# Side-chain swaps in a minibinder against a pyridoxamine 5'-phosphate oxidase domain

The target was a pyridoxamine 5'-phosphate oxidase N-terminal domain-containing protein from a Betaproteobacteria bacterium.

Target sequence: MKEPSAARAAELLRRCKVAALGTVHHGAPSVSMVPYAIIEDPLAFVVLVSTLSAHTKEMLEDPNVALMIMEPETGTKPPHTLARVSMQGRAEPISQGDPRFGAARAAYSARFPDMVGLFELGDFTLFAIAPATVRVIAGFAQAASITPASIARSVRHAGQ

Starting binder: SEEEEEKFAKKRIEFFRKKVEKNGLFNSPDGRLLFMALEDLLFSDNKKVRELVKDFFKEIFGR

Co-folded model of the target and the binder:
């Protein structure tokens, strides 16, 4: 099946380690940078966040969030060619009783082995961000709106 | 509470201290991300948390 924008988006999502996280507090937007991992079936972006951080408090109050993942700007490419994925979704905490907890902890730990000790500090919690809308610019003039199902399929294929 | 926040800040500082002693904080991409988690605390509305992190940065970088 030919979905070149979805395939490029999936490759970017698997390659990058950090996202810009948009959160809302009383109608005002905030942006922060978060490391993320990916879990599948269903697709979600997993972040490990502290109760001391503003974005954690904001997500608990209002679960509406955005993520932006983009190709790094290194000065070697014109900005309009940089691949990027923008999405809106909802964030929810993953407690130890959540059926996704084992997979989420494993995925995060595999991606960020130096951060595993944070699980023992007492103030960190995993959150799952489930995408609702996904917009991709895979390169120059390659913009597409992609369904969550389509991007999930492409992410699965990229992980093989 | 502010006391709980100070407790968690101290735990995070000690975790990072051990990482620096073992590996050097900047020897891996993940260690750099951990450092950013400490930087976030510089914006805490808890003055004691901010002071704890500033003192740690002086210890590690300012000598």
């Amino acid at each position: 099946m030919k979905e070149p924008s979805a395939a490029r988006a999936a490759e970017l999502l698997r390659r990058c380690k950090v996202a810009a996280l948009g959160t809302v507090h009383h109608g005002a937007p905030s942006v922060s940078m978060v490391p993320y991992a990916i879990i599948e079936d269903p697709l979600a972006f997993v972040v490990l966040v502290s109760t001391l951080s503003a974005h954690t408090k904001e997500m608990l109050e209002d679960p509406n969030v955005a993520l932006m993942i983009m190709e790094p700007e290194t000065g070697t490419k014109p900005p309009h060619t940089l691949a990027r994925v923008s999405m809106q979704g909802r964030a929810e905490p993953i407690s130890q009783g959540d059926p996704r907890f084992g997979a989420a902890r494993a995925a995060y730990s595999a991606r960020f082995p130096d951060m595993v000790g944070l699980f023992e500090l007492g103030d960190f919690t995993l959150f799952a961000i489930a995408p609702a809308t996904v917009r991709v610019i895979a390169g120059f003039a390659q913009a597409a709106s992609i369904t969550p199902a389509s991007i999930a399929r492409s992410v699965r294929h990229a992980g093989q | 509470s502010e006391e709980e926040e100070e407790k968690f800040a101290k735990k995070r500082i000690e975790f990072f201290r051990k990482k620096v002693e073992k590996n050097g904080l900047f020897n891996s991409p993940d260690g750099r991300l951990l450092f950013m988690a400490l930087e976030d605390l510089l914006f805490s509305d808890n003055k004691k948390v901010r002071e704890l992190v500033k003192d740690f940065f002086k210890e590690i970088f300012g000598r």

All structures here were modeled, and every effect on binding is a prediction rather than a measurement.

## Trial 1: Ser28→Tyr, Asp30→His, Asp40→Leu

For predicted binding, these swaps in the starting binder were very harmful. Ser28 and Asp40 had hydrogen-bonded to the target's Asp114 and Ser53, respectively. The variant could not be placed reliably, leaving the cause unresolved.

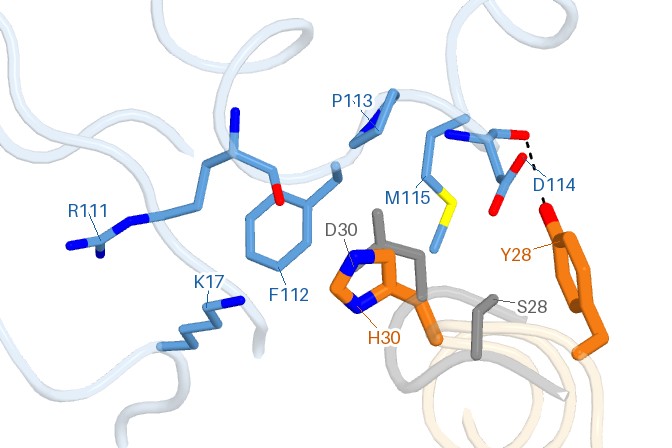
Binder swaps Asp30→His and Ser28→Tyr near target Phe112 and Asp114, with old side chains gray, new ones orange and target residues blue. Dashes in these pictures mark polar contacts in a single prediction; only those that persist from model to model count as bonds in the text.

## Trial 2: Phe8→Tyr, Phe15→Tyr, Ser28→Thr, Leu33→Gln

Predicted affinity fell sharply relative to the starting design, and no dependable binding arrangement emerged. Leu33 had rested against the target's Val18, Pro35 and Phe112. Polar glutamine may have suited that greasy patch poorly, though no swap was tested alone.

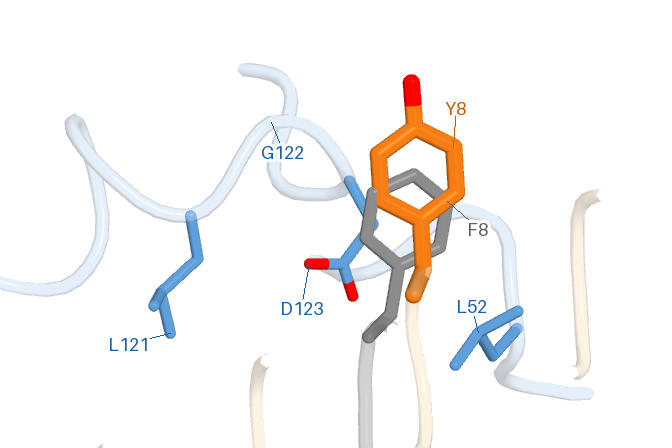
Phe8→Tyr near target Leu52, Leu121, Gly122 and Asp123.

## Trial 3: Glu5→Ala, Lys11→Gln, Asp40→Glu

Put simply, this binder was predicted to stick less tightly. Ala5 only grazed the target's Leu52, where the longer glutamate had packed, perhaps explaining the decline. Gln11 stayed peripheral, and Glu40 kept the hydrogen bond to target Ser53.

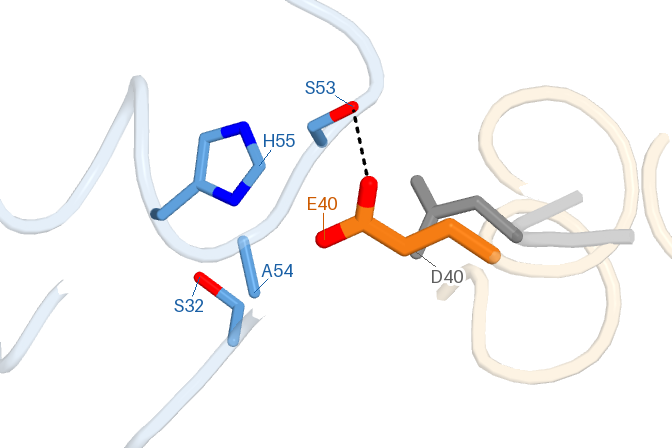
Asp40→Glu near target Ser53, Ala54 and His55.

## Trial 4: Phe8→Ile, Lys11→Trp, Leu34→Val

The variant showed much poorer predicted binding, with its position on the target uncertain. Phe8 had covered target Leu52, Gly122 and Asp123, while Leu34 had reached target Met115 and Leu118. The smaller, β-branched replacements may have filled those spaces badly.

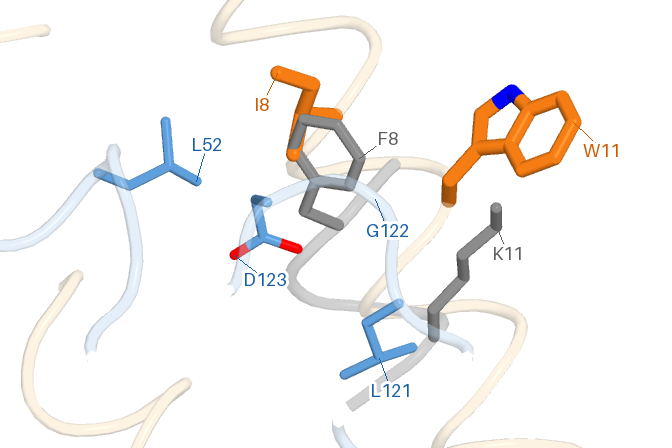
Phe8→Ile and Lys11→Trp near target Leu52, Leu121 and Asp123.

## Trial 5: Glu2→Lys, Phe8→Lys, Ser28→Thr, Lys48→Arg

These swaps amounted to a large downgrade in predicted binding. Lys8 still touched target Leu52 and Asp123 but left Gly122, and Thr28 lost serine's hydrogen bond to target Asp114. Binder positions 2 and 48 made no lasting contact, so the missing ring and hydrogen bond were likelier causes.

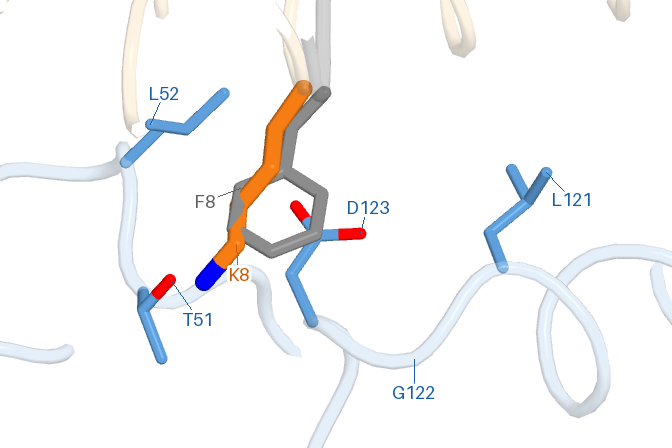
Phe8→Lys near target Leu52, Gly122 and Asp123.

## Trial 6: Phe8→Pro, Ala9→Val, Arg12→Lys, Asp30→Glu

The predicted effect on binding was strongly detrimental, and the model offered no trustworthy placement. Proline may have distorted the binder's first helix. Lysine also lacked the broad guanidinium group of Arg12, which had hydrogen-bonded to target Ser50 and formed a salt bridge with target Asp123.

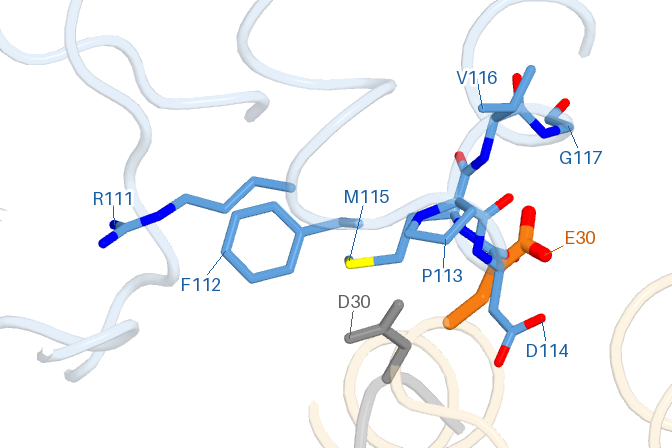
Asp30→Glu near target Phe112 and Asp114, with the variant laid onto the earlier design's pose.

## Trial 7: Phe8→Trp, Lys19→Asn, Leu33→Phe, Leu41→Ile

For predicted binding, this combination was harmful. Phe33 kept leucine's contacts and added target Lys17 and Met115. However, neutral Asn19 gave up the salt bridge to target Asp114, Trp8 lost target Gly122, and binder Asp40 released target Ser53. Ile41 stayed on target Leu52. The losses apparently outweighed the added packing.

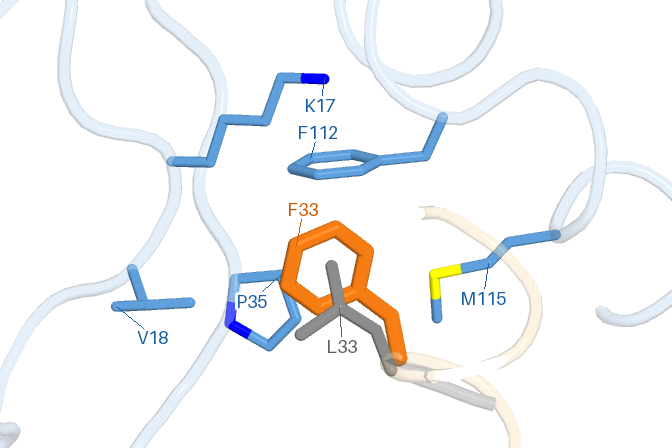
Leu33→Phe near target Lys17, Val18, Pro35, Phe112 and Met115.

## Trial 8: Pro29→Asp, Asp30→Ser, Ala37→Thr, Asp40→Asn

Predicted affinity increased relative to the starting design. Asp30 had placed a negative charge beside the target's Asp114. Ser30 removed that clash and hydrogen-bonded to both the side chain and backbone of Asp114, plausibly driving the gain.

Asp29 brushed target Lys17, Thr37 brushed target Leu118 and Phe124, and Asn40 lost the bond to target Ser53. All four swaps were carried forward in the best design so far.

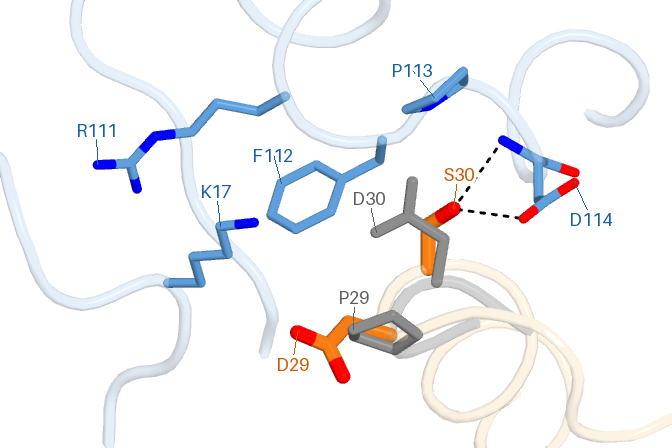
Asp30→Ser and Pro29→Asp near target Lys17, Phe112 and Asp114.

## Trial 9: Phe8→His, Ser30→Asp, Phe43→Asp

These swaps were predicted to make the binder stick less tightly than the trial 8 design. His8 kept the ring's contacts and added a hydrogen bond to the backbone of target Leu121, while Asp43 made no steady contact. The likelier problem was Asp30, which restored the repulsion with target Asp114 as bonds to that residue from binder positions 30 and 31 disappeared.

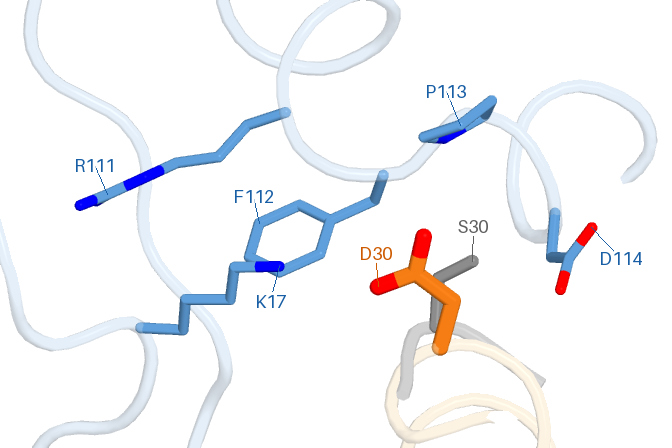
Ser30→Asp near target Phe112, Pro113 and Asp114.

## Trial 10: Ala9→Ile, Phe15→Pro, Ser28→Asn, Leu33→Arg

This variant showed far poorer predicted binding than the best design so far and could not be positioned with confidence. Pro15 removed a ring from target Gly117, Leu118 and Leu121 and probably disrupted the helix. Arg33 brought charge to a largely nonpolar patch, another possible cost.

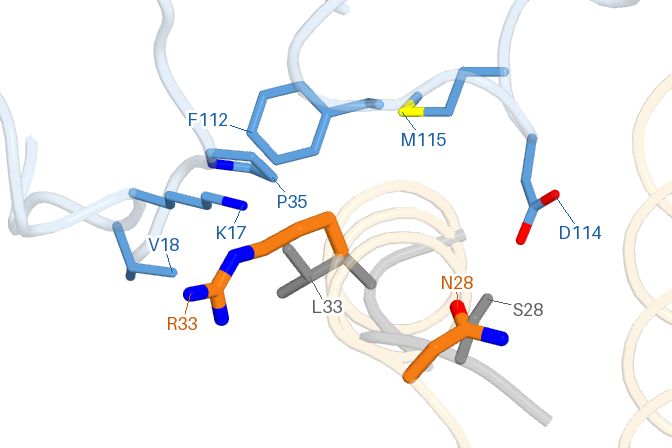
Leu33→Arg and Ser28→Asn near target Val18, Pro35, Phe112 and Asp114.

## Trial 11: Arg12→Leu, Ser30→Asp, Phe43→Asp

This set was a predicted downgrade. Leu12 preserved packing on target Leu121 and Phe124 but could not bond to target Ser50 or Asp123. Asp30 traded serine's bonds to target Asp114 for a salt bridge with target Lys17, and Asp43 bonded to the backbone of target Ala54. The new interactions seemingly did not compensate.

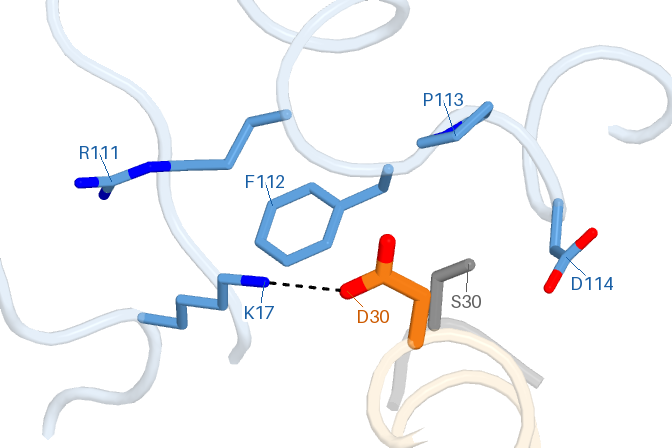
Ser30→Asp near target Lys17 and Asp114.

## Trial 12: Ser30→Asp, Met36→Ile, Ile60→Phe

The effect on predicted binding was detrimental. Asp30 again replaced hydrogen bonding to target Asp114 with a like-charge encounter. Ile36 kept target Met33 but lost Pro35, and binder Leu33 slipped off target Val18, so thinner packing may have contributed. Phe60 stayed clear of the interface.

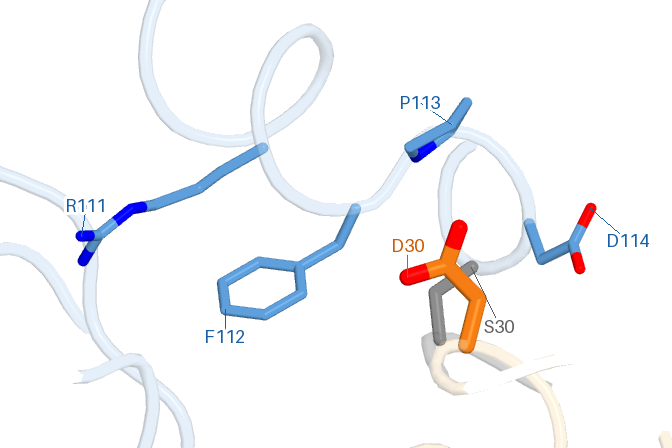
Ser30→Asp near target Phe112, Pro113 and Asp114.

## Trial 13: Ser28→Thr, Ser30→Glu, Leu33→Ala, Met36→Ile

For predicted binding, these swaps were severely harmful. Binder positions 28, 30 and 31 all stopped hydrogen-bonding to target Asp114. Small Ala33 no longer reached target Val18, and Ile36 lost target Pro35. Weakening neighboring polar and nonpolar contacts together may explain the size of the drop.

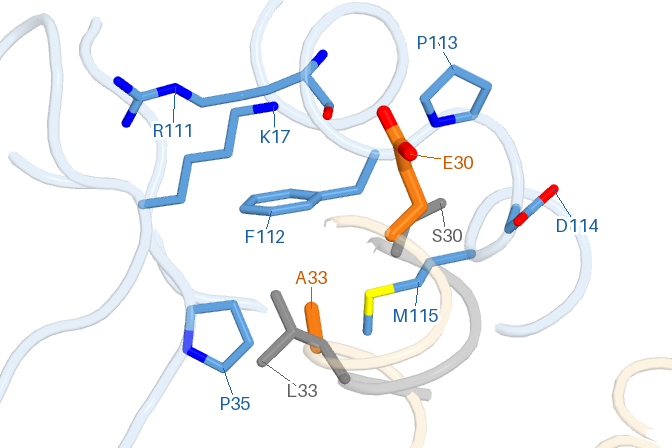
Ser30→Glu and Leu33→Ala near target Pro35, Phe112 and Asp114.

## Trial 14: Ser28→Gly, Asp29→Ala, Gly31→Ala, Leu41→Ile

Predicted affinity decreased relative to the best design so far. Gly28 had no hydroxyl for target Asp114, Ala31 lost glycine's backbone bond to it, and binder Ser30 released its backbone. Ala29 left target Lys17. Ile41 added target Ser53 to its Leu52 contact, apparently too little to offset the loosened network.

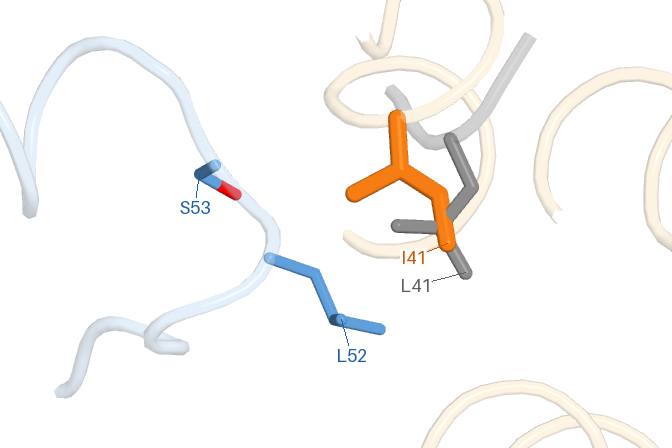
Leu41→Ile near target Leu52 and Ser53.

## Trial 15: Glu5→Asp, Phe15→Tyr, Leu33→Tyr

Put simply, this binder was predicted to stick more tightly than the trial 8 design. Tyr15 still packed on target Gly117 and Leu118 and now hydrogen-bonded to the backbone of target Asp114 and Gly117. Tyr33 retained leucine's contacts and extended to target Lys17. Asp5 stayed on target Leu52 but lost a salt bridge to target Lys57.

The tyrosines plausibly supplied the gain, although neither was isolated, and Tyr15 had also appeared in the unfavorable trial 2 combination. All three swaps were carried forward.

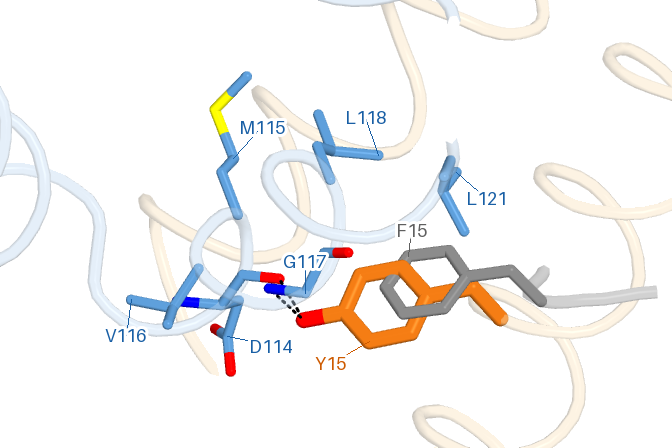
Phe15→Tyr near target Asp114, Gly117, Leu118 and Leu121.

## Trial 16: Asp5→Glu, Lys11→Leu, Lys19→Arg, Ser30→Asn

The variant showed poorer predicted binding than the trial 15 design. Glu5 regained the salt bridge to target Lys57, and Arg19 kept the one to target Asp114. However, Leu11 loosened its contact with target Leu121, and Asn30 lost both target Phe112 and the bond to the Asp114 backbone. Neutrality alone appeared insufficient at binder position 30.

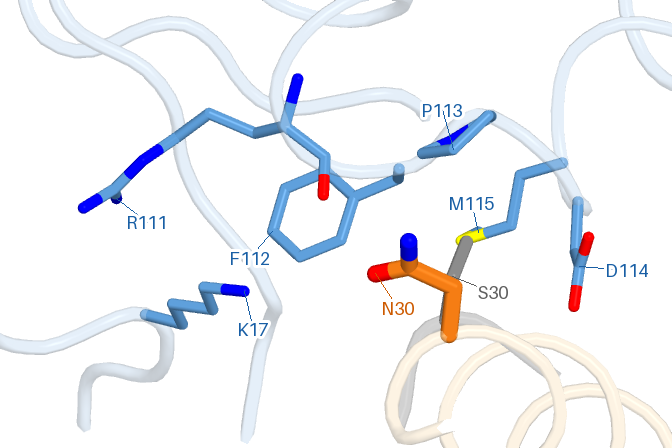
Ser30→Asn near target Phe112, Pro113 and Asp114.

## Trial 17: Phe8→His, Ser30→Asp, Phe43→Asp

Applied to the trial 15 design, these swaps were a large predicted downgrade. His8 again bonded to the backbone of target Leu121, and Asp43 only grazed target Ala54. Asp30 lost target Phe112 and exchanged the backbone bond to target Asp114 for repulsion, while binder Arg12 left target Leu121. The contacts did not clearly explain why the penalty exceeded that in trial 9.

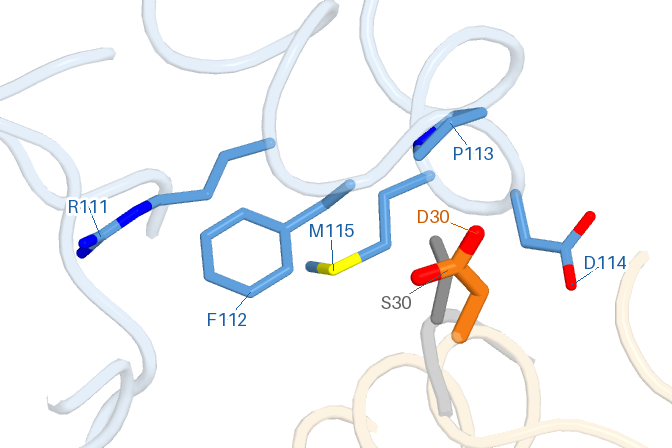
Ser30→Asp near target Phe112, Pro113 and Asp114.

## What the predictions favor

The best design overall came from trial 15. It combined that trial's swaps with those of trial 8, had a confidently modeled interface, and was predicted to bind far better than the start.

Final binder: SEEEDEKFAKKRIEYFRKKVEKNGLFNSDSGRYLFMTLENLLFSDNKKVRELVKDFFKEIFGR

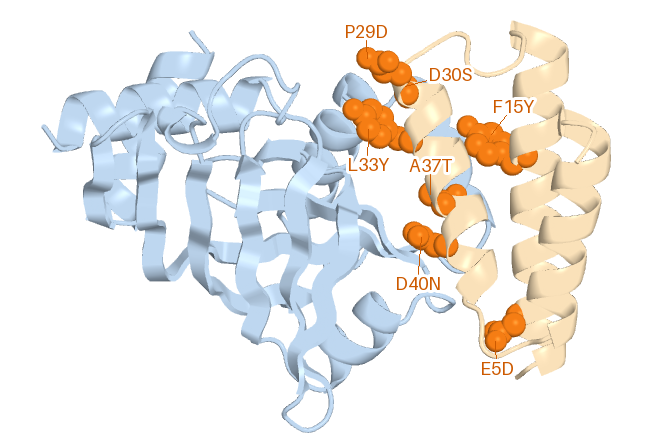
The final complex, with the target pale blue, the binder pale orange and side chains that differ from the start as orange spheres.

The predictions favored surrounding the target's Asp114 with complementary groups: a positive charge at binder position 19, small hydroxyl side chains at 28 and 30, and the backbone of Gly31. Tyrosine at binder position 15 added hydrogen bonds to the nearby target backbone while covering Gly117 and Leu118.

Elsewhere, the favored binder offered Phe8 to target residues 121–123, and Arg12 combined packing with bonds to target Ser50 and Asp123. A large ring at binder position 33 covered target Val18, Pro35 and Phe112. Binder Leu34, Met36 and Leu41 supplied nonpolar contact with target Leu118, Met33 and Leu52, respectively.

Because swaps always came in groups, these preferences remained inferences. The predictions argued against acidic or larger residues at binder position 30, replacing Ser28 or Arg12, putting proline within the first helix, and placing a small or strongly polar side chain at position 33.